# Reshaping an antibody against elongation factor 1-beta

The starting design was an antibody Fv aimed at elongation factor 1-beta from Halobacteria, possibly a single domain of it. Nothing was measured in the lab: every structure and outcome here was computed.

Target sequence: MAITDTDTEQTTTTVTAVLAVRIPDSAGDDLATDAECRLGRIEGVRAVTIDGLRDLEPRFTATLVTVAVTIESGAAVEDLREGLSDAVCVDTVDRLVANG

Starting heavy and light chains: VH: QVQLQQSDAELVKPGASVKISCKASGYNLANTFMHWAKQKPEQGLEWIGYIFASIGKIKYNEKFKGKATLTADKSSSTAYMQLNSLTSEDSAVYFCKRQFLVHWGQGTTLTVSS VL: DIQMTQSPASLSVSVGETVTITCRASENINNKLAWYQQKQGKSPQLLVYAADNLEDGVPSRFSGSGSGTQYSLKINSLQSEDFGSYYCQHLSDDTVTFGGGTRLEIK

Predicted starting complex, target first:
Amino acid sequence: MAITDTDTEQTTTTVTAVLAVRIPDSAGDDLATDAECRLGRIEGVRAVTIDGLRDLEPRFTATLVTVAVTIESGAAVEDLREGLSDAVCVDTVDRLVANG
Amino acid sequence: QVQLQQSDAELVKPGASVKISCKASGYNLANTFMHWAKQKPEQGLEWIGYIFASIGKIKYNEKFKGKATLTADKSSSTAYMQLNSLTSEDSAVYFCKRQFLVHWGQGTTLTVSS
Amino acid sequence: DIQMTQSPASLSVSVGETVTITCRASENINNKLAWYQQKQGKSPQLLVYAADNLEDGVPSRFSGSGSGTQYSLKINSLQSEDFGSYYCQHLSDDTVTFGGGTRLEIK
């Protein structure tokens, strides 16, 4: 059930970051699409746009995909950083910068 | 379900080149790493390098730079390794493998003989 | 480049015994190590990855351990089908190195 915001006082934050995302080896789906989907499941993330692919590295049972992203969130920037850093699929969080 | 089928054994003369193929089925070759390894008779394994075909990322073991060239044809789902300027030291079984963990080709025996 | 020293080079043992094979890295590899079994004339088969994770379908008598520069593969209650060669493999910074191998012969 989606919660409808009728006139929220919560700030919507747009941030950019460079994230290293671990994508399990599987059916060989589009890596950008897979990364977007995984990042979108992280608490505090409302929307994710993959702005570009920066790197790929082999890992055991996975590919490490480094992507530049734009994230829309209702969380404070430091709470978002913590959520991204704690996510199982995210190895590193770099250059996390709030809009404005 | 995932299979890597390598080309047949090769017997070649020193100085020649050879191109070994590795046809992938059951997965999307373009979006995974394909590694190649060398195993000389009665010896261990040496890593040659990898290719990630969709973006053209290639990495070689320094020992094999100039010796090996990795390519892939996404439309035929086939990876290739070309070995140049062959000597008897290149006689070995060569394997392709999907990523580190899971699927290896059956091996291609290369014999370099005068 | 990281060097992997594997020992012993060969070992002759009886069914039912416990075997330990060791790999030593020239520097800390942070558990980025796998173990493979290779039967004569066949391609290698994965046993253990990331130092201590057993690959699906591999019998539980196999186990991996270690950290830093020193890693081991242990085979409890060895079976006749376990003979063959064993290799450790390391992955770090987009480079891959294999150990020299251990030939396990069942007597």
């Amino acid at each position: 059930m989606a919660i409808t915001d009728t006139d929220t006082e919560q700030t919507t934050t747009t941030v950019t970051a460079v994230l290293a995302v671990r994508i399990p080896d599987s059916a060989g789906d589009d890596l950008a699409t897979d990364a977007e989907c995984r990042l979108g499941r992280i608490e505090g993330v409302r929307a994710v746009t993959i702005d570009g692919l920066r790197d790929l590295e082999p890992r055991f049972t996975a590919t490490l995909v480094t992507v530049a992203v734009t994230i829309e969130s209702g969380a404070a920037v430091e709470d978002l950083r913590e959520g991204l850093s704690d996510a199982v699929c995210v190895d590193t969080v770099d250059r996390l910068v709030a809009n404005g | 379900q995932v299979q890597l089928q390598q080309s047949d054994a090769e017997l070649v003369k020193p100085g020649a080149s050879v191109k070994i193929s590795c046809k992938a089925s059951g997965y999307n070759l373009a979006n995974t790493f394909m590694h190649w390894a060398k195993q000389k008779p009665e010896q261990g394994l040496e890593w040659i390098g990898y290719i990630f075909a969709s973006i053209g990322k290639i990495k070689y073991n320094e020992k094999f730079k100039g010796k090996a060239t990795l390519t892939a044809d996404k439309s035929s789902s086939t990876a290739y390794m070309q070995l140049n300027s062959l000597t008897s030291e290149d006689s070995a079984v060569y394997f392709c493998k999907r990523q580190f963990l899971v699927h290896w080709g059956q091996g291609t025996t290369l014999t370099v003989s005068s | 480049d990281i060097q992997m020293t594997q020992s012993p080079a060969s070992l002759s043992v009886s069914v039912g015994e416990t075997v330990t094979i060791t790999c030593r890295a020239s520097e800390n590899i942070n558990n980025k190590l796998a173990w493979y079994q290779q039967k004569q004339g066949k391609s290698p088969q994965l046993l253990v990855y990331a130092a201590d994770n057993l690959e699906d379908g591999v019998p539980s008598r196999f186990s991996g351990s270690g950290s830093g520069t020193q890693y081991s593969l242990k085979i409890n209650s060895l079976q006749s089908e376990d003979f063959g060669s064993y290799y450790c493999q390391h992955l770090s910074d987009d480079t891959v190195t294999f150990g020299g191998g251990t030939r396990l012969e069942i007597k």

Numbering runs sequentially along each chain, rather than by an antibody scheme.

The Fv sat on a target strand running from L53 to R59 and on the loop after it. Heavy F33 covered target L56, E57, P58 and T63, with heavy Y50, F52 and I55 adding hydrophobic contacts along the strand. Heavy K57 formed a salt bridge with target D55 and a hydrogen bond to the L56 backbone. Heavy F100 and L101 met target F60 and T61, respectively. Light L91 rested on target P58 and R59, while light D94 lay near the like-charged target E57.

Each variant was built on and compared with the best design so far, called the template.

## Heavy N31D/F52Y/Q99Y, light K32E

With heavy N31D/F52Y/Q99Y and light K32E in place, the Fv was predicted to bind better, and this became the template.

Light E32 settled against target F60, which the lysine had only grazed. Heavy Y99 gave up the glutamine's hydrogen bonds to the backbone of target R59 and A62 for a faint touch on D25. Heavy Y52 kept target L56 but lost L31, and heavy D31 had no lasting contact. The pose also shifted, so no single substitution can take the credit.

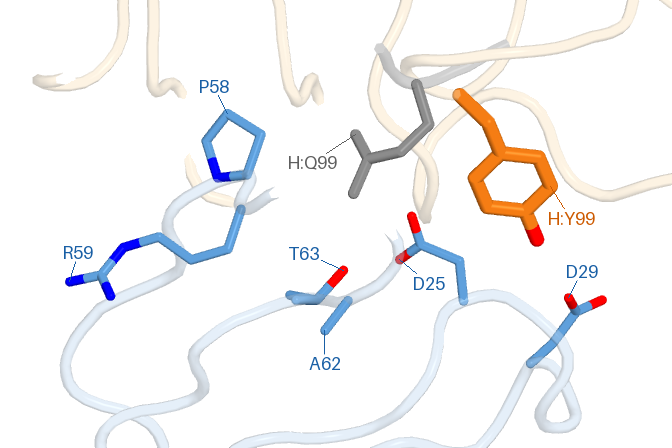
Heavy Q99Y near target D25, R59 and A62, with the old side chain gray, the new one orange and target residues blue. Here and below, any dashes link polar atoms that lie close in one sampled model; the text counts only contacts that most of the models share.

## Heavy D31N/Y52F/I55L, light E32T

For heavy D31N/Y52F/I55L with light E32T, predicted binding was much lower, and the template stayed.

No reliable pose emerged. In the template, heavy Y52 and I55 both lay on target L56, and light E32 on target F60. The two heavy substitutions at that leucine were chemically mild, and the old contacts do not explain so large a drop.

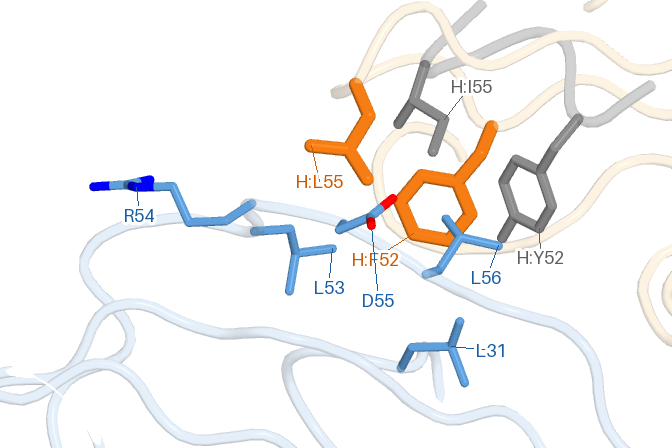
Heavy I55L and Y52F beside target L31, L53 and L56.

## Heavy Y52V/K57H

The heavy Y52V/K57H variant was computed to be strongly detrimental and was discarded.

Its placement on the target was uncertain. Valine removed a ring from target L56, while histidine, shorter than lysine and mostly uncharged, was a poor candidate to keep the salt bridge with target D55. Together they may have loosened the hold on the strand.

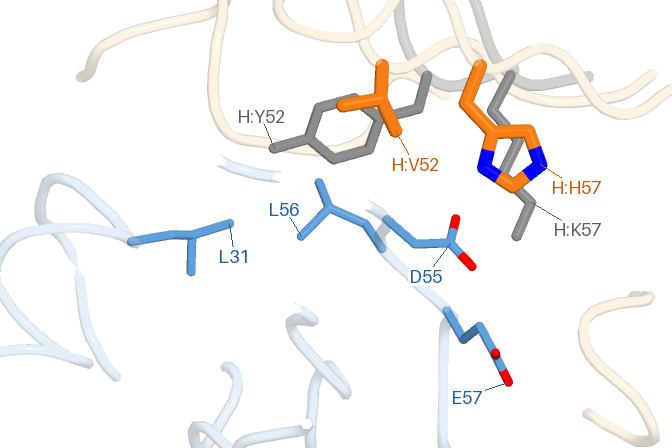
Heavy K57H and Y52V near target D55 and L56.

## Heavy F33E/Y50S/R98M/F100R

With heavy F33E/Y50S/R98M/F100R, the Fv was expected to bind far worse, so the template was kept.

The complex had no convincing pose. Three rings disappeared at once: heavy F33 and Y50 from target P58, and heavy F100 from target F60. The new glutamate also risked repulsion from target E57. Heavy R98 had only brushed target D29, so lost aromatic packing seems the likelier cause.

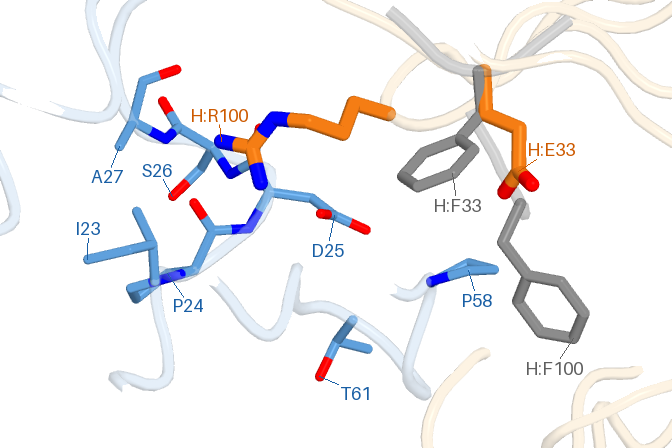
Heavy F100R and F33E laid onto the template's pose, near target D25, P58 and T61.

## Heavy I55F, light L33I

For heavy I55F with light L33I, predicted binding was higher, and both were carried into the template.

Heavy I55 had reached only target L56, but phenylalanine lay along L53, R54, D55 and L56. A broad, flat ring suits an exposed strand because it can cover backbone and side chains together. Light position 33 skimmed target F60 both before and after, which suggests the ring mattered more, though it was not tested alone.

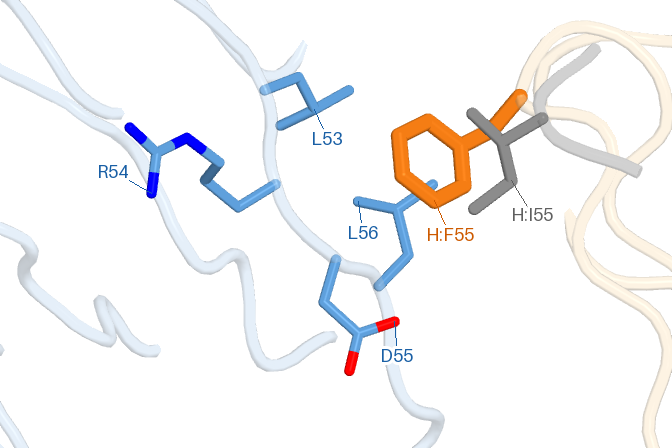
Heavy I55F beside target L53, R54, D55 and L56.

## Heavy F33K/Y52W, light I33L/L91A

The heavy F33K/Y52W, light I33L/L91A variant was predicted to be severely detrimental and was dropped.

It could not be placed with confidence. Heavy F33 and light L91 had both pressed on target P58, and a flexible lysine and a tiny alanine probably left it poorly covered. Heavy W52 also demanded more room by target L31 and L56. Light I33L merely restored a marginal starting residue.

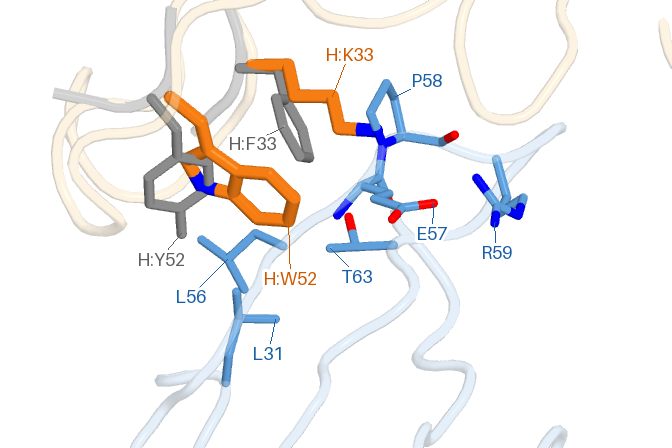
Heavy F33K and Y52W laid onto the template's pose, near target L31, L56 and P58.

## Heavy F55L/Y99D

With heavy F55L/Y99D in place, modelled binding was far weaker, leaving the template unchanged.

Heavy L55 kept target L53 and L56 but lost R54 and D55. Heavy Y99 had by now been resting on target D25, and aspartate replaced that contact with two negative charges close together. Heavy H35 also left target P58. A new salt bridge from light D93 to target R59 apparently could not compensate.

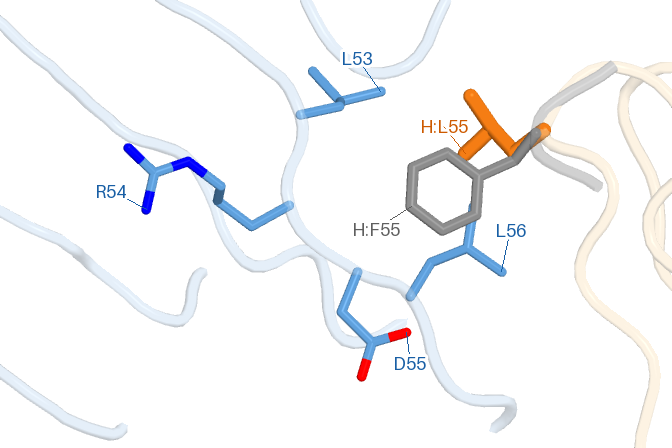
Heavy F55L beside target L53, R54, D55 and L56.

## Heavy F33Y/Y52V

For heavy F33Y/Y52V, predicted binding was lower, and neither substitution was kept.

Heavy Y33 gained a hydrogen bond to target T63 but lost L56 and E57, while heavy V52 held target L56 and lost L31. Heavy F55 slipped off target L56, heavy F100 left target F60, and heavy D31 approached the like-charged target D30. One hydrogen bond seems a poor trade for that much packing. Still, valine at heavy 52 allowed a pose here, hinting that K57H contributed to the earlier collapse.

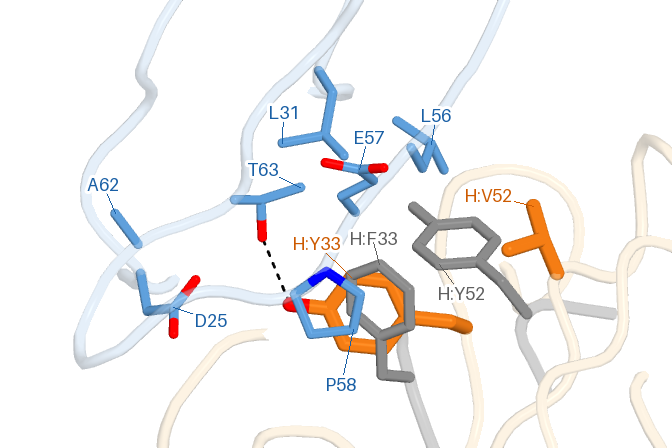
Heavy F33Y and Y52V near target L31, L56, P58 and T63.

## Heavy Y50R/F55R, light N31L/D94H

The heavy Y50R/F55R, light N31L/D94H variant was computed to be highly detrimental and was set aside.

No dependable pose was found. Arginines replaced the rings on target P58 and L53 through L56, so positive charge apparently could not stand in for packing, even on an acidic target. Light D94H removed a like charge near target E57, but any benefit was hidden. Light N31 had hardly reached target F60.

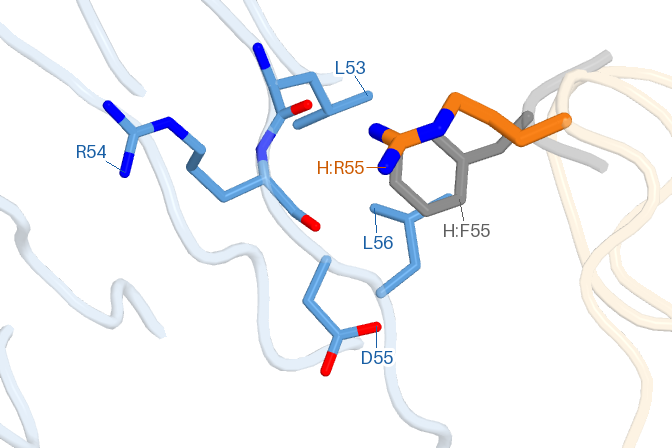
Heavy F55R laid onto the template's pose, beside target L53 through L56.

## Heavy Y52P/L101V

With heavy Y52P/L101V, the Fv was predicted to bind much worse, and the template stood.

The binding mode was unresolved. Proline removed the ring from target L31 and L56, and its rigid backbone may have distorted the loop carrying heavy F55 and K57. Valine shortened heavy L101, which had been leaning on target F60.

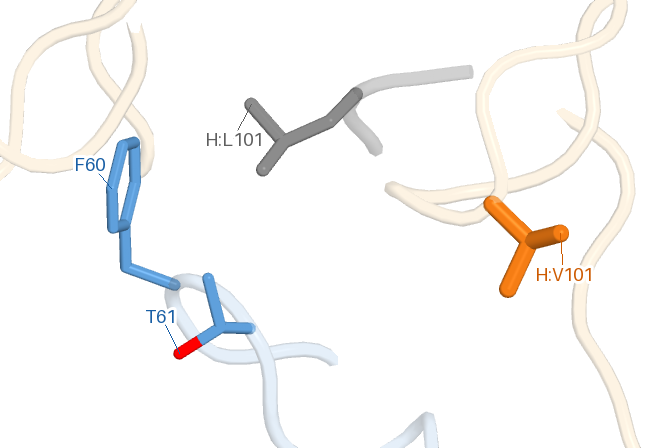
Heavy L101V laid onto the template's pose, near target F60 and T61.

## Heavy F55G, light I33M

For heavy F55G with light I33M, expected binding was far lower, so both were rejected.

Again there was no trustworthy pose. Glycine left no side chain to cover target L53 through L56 and probably made the loop floppier. That is the more obvious suspect, although light M33, at a position with little target contact, could have disturbed its own loop.

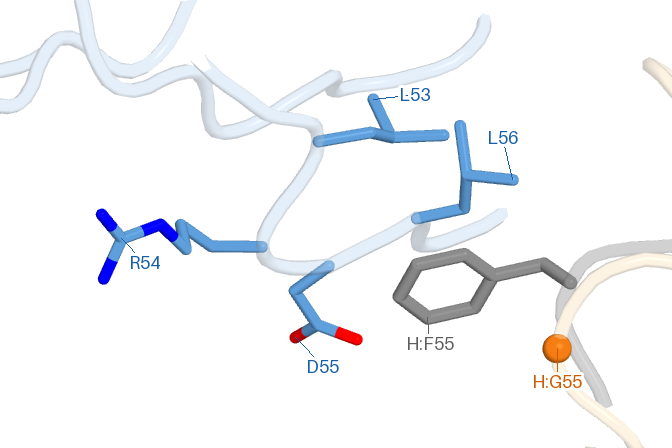
Heavy F55G beside target L53, R54, D55 and L56.

## Heavy D31N, light Y49N/L91I/D94G

The heavy D31N, light Y49N/L91I/D94G variant was predicted to be beneficial and became the template.

Light I91 kept target P58 and R59 and added F60. Light G94 shed most of the aspartate's contact with target E57 and P58, along with its negative charge, although light D93 now sat near E57 instead. Light N49, in the framework, gained a faint touch on target F60 and T61. Heavy 31 returned to asparagine and remained without a lasting contact. The wider reach of light I91 may have helped, but its effect was not isolated.

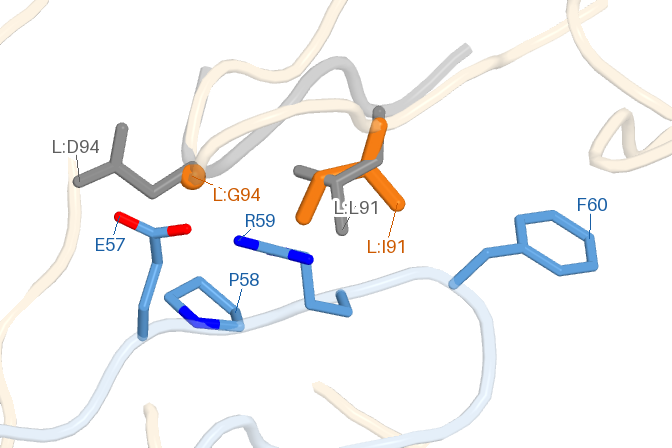
Light L91I and D94G near target E57, P58, R59 and F60.

## Light I33F/A34F/N49V/G94R

With light I33F/A34F/N49V/G94R in place, the Fv was expected to bind worse, and the template was retained.

Light F34 lay on target F60 as the alanine had, joined by light V49 and A50, while light F33 stayed marginal. Light R94 found no stable partner. The repulsion at light D93 vanished, but heavy Y99 lost target D25 and light I91 lost target R59. Extra bulk around F60 may have nudged the Fv off these other contacts.

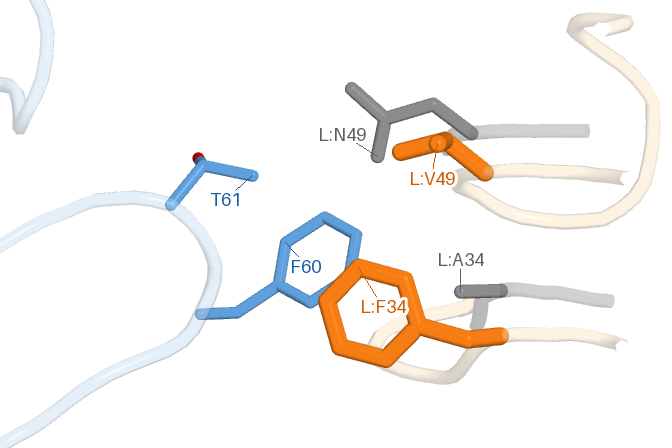
Light N49V and A34F beside target F60 and T61.

## Heavy T32N/F55W

For heavy T32N/F55W, predicted binding was lower, and the pair was not adopted.

Despite its size, heavy W55 reached only target L53 and L56, just as leucine had. This suggests that shape matters more than bulk on the strand. Heavy N32 also lost the threonine's slight contact with target D29.

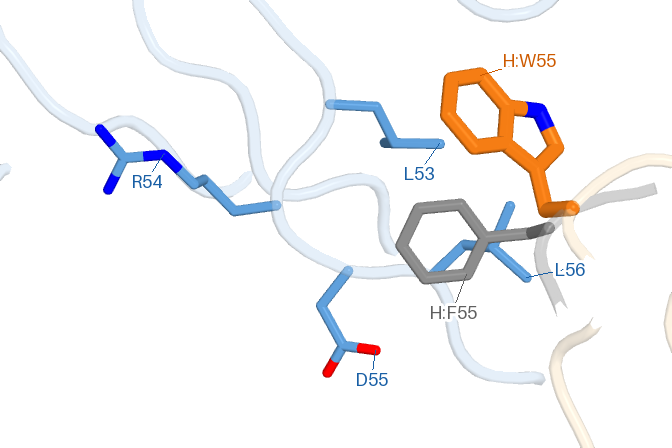
Heavy F55W beside target L53, R54, D55 and L56.

## Heavy Y99F/F100L, light E32D/I91V

The heavy Y99F/F100L, light E32D/I91V variant was computed to be detrimental and was not kept.

Three small trims each cost a contact. Heavy F99, lacking the hydroxyl, lost target D25. Light E32 had formed a salt bridge with target R22 in this template, and the shorter aspartate kept only target F60. Light V91 lost target F60 and only grazed P58 and R59. Heavy L100 gained target R59 where the phenylalanine no longer had a regular partner, but that was apparently too little.

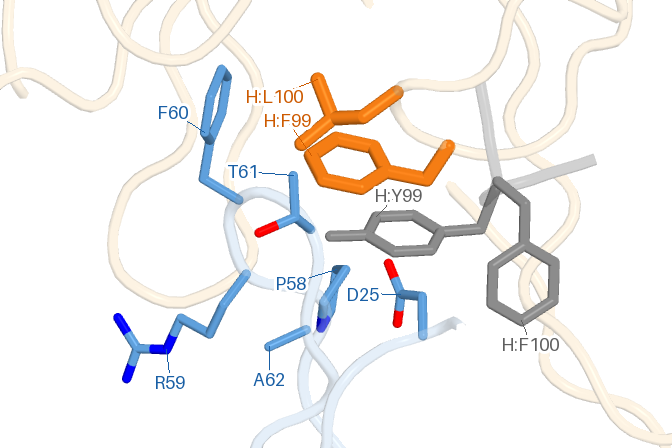
Heavy Y99F and F100L near target D25, R59 and F60.

## Heavy F33T/L101T, light I33W/I91A

With heavy F33T/L101T and light I33W/I91A, modelled binding was much weaker, and the template held.

No pose was credible. Heavy T33 and light A91 shrank two central contacts on target P58, heavy T101 put a smaller, polar group by target T61, and light W33 may have crowded its loop. As with the earlier change at both heavy 33 and light 91, lost hydrophobic cover is a plausible reason.

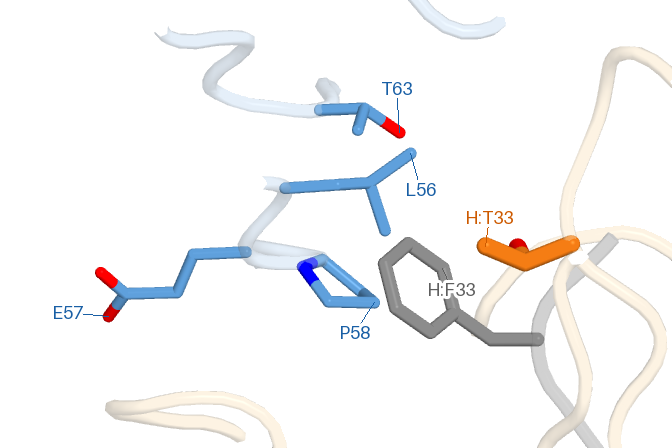
Heavy F33T near target L56, E57, P58 and T63.

## Heavy Y50E/F100L, light E32K/I91V

For heavy Y50E/F100L with light E32K/I91V, predicted binding was far lower, and the variant was discarded.

The Fv had no well-defined placement. Heavy F100L and light I91V had allowed one before, which points toward the other two substitutions. Heavy E50 swapped a ring on target P58 for an acid, and light K32 reversed the charge that had paired with target R22.

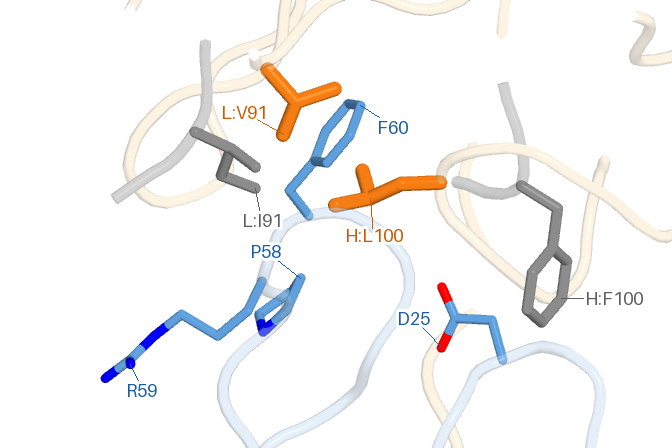
Light I91V and heavy F100L near target P58, R59 and F60.

## What the target wants

The best design combined heavy F52Y/I55F/Q99Y with light K32E/L33I/Y49N/L91I/D94G. It was predicted to bind far better than the start, although its modelled interface was only moderately confident.

Final heavy and light chains: VH: QVQLQQSDAELVKPGASVKISCKASGYNLANTFMHWAKQKPEQGLEWIGYIYASFGKIKYNEKFKGKATLTADKSSSTAYMQLNSLTSEDSAVYFCKRYFLVHWGQGTTLTVSS VL: DIQMTQSPASLSVSVGETVTITCRASENINNEIAWYQQKQGKSPQLLVNAADNLEDGVPSRFSGSGSGTQYSLKINSLQSEDFGSYYCQHISDGTVTFGGGTRLEIK

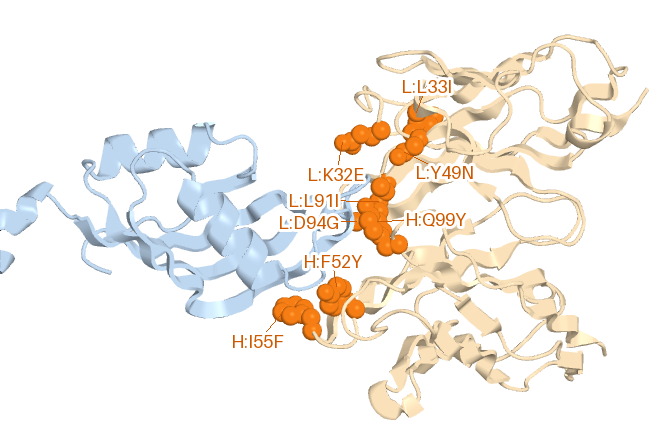
The whole final complex, with the target pale blue, the binder pale orange and side chains that differ from the start as orange spheres.

Since substitutions always came in groups, these preferences are inferences. The predictions favor aromatic cover for the target strand: phenylalanine at heavy 55 along L53 through L56, tyrosine at heavy 52 on L56, and heavy F33 and Y50 around P58, supported by heavy H35. Isoleucine at light 91 extends that cover to target R59 and F60, with a small light A34 on F60 and heavy L101 on T61.

Around this core, they favor side chains long enough to reach specific partners: heavy K57 to target D55, light E32 to target R22, and heavy Y99 to target D25. They disfavor charged or small replacements for the central rings, shortening light 91, piling bulk around target F60, and an acid facing target D25. Light D93 still sits near target E57, and changing it remains untested.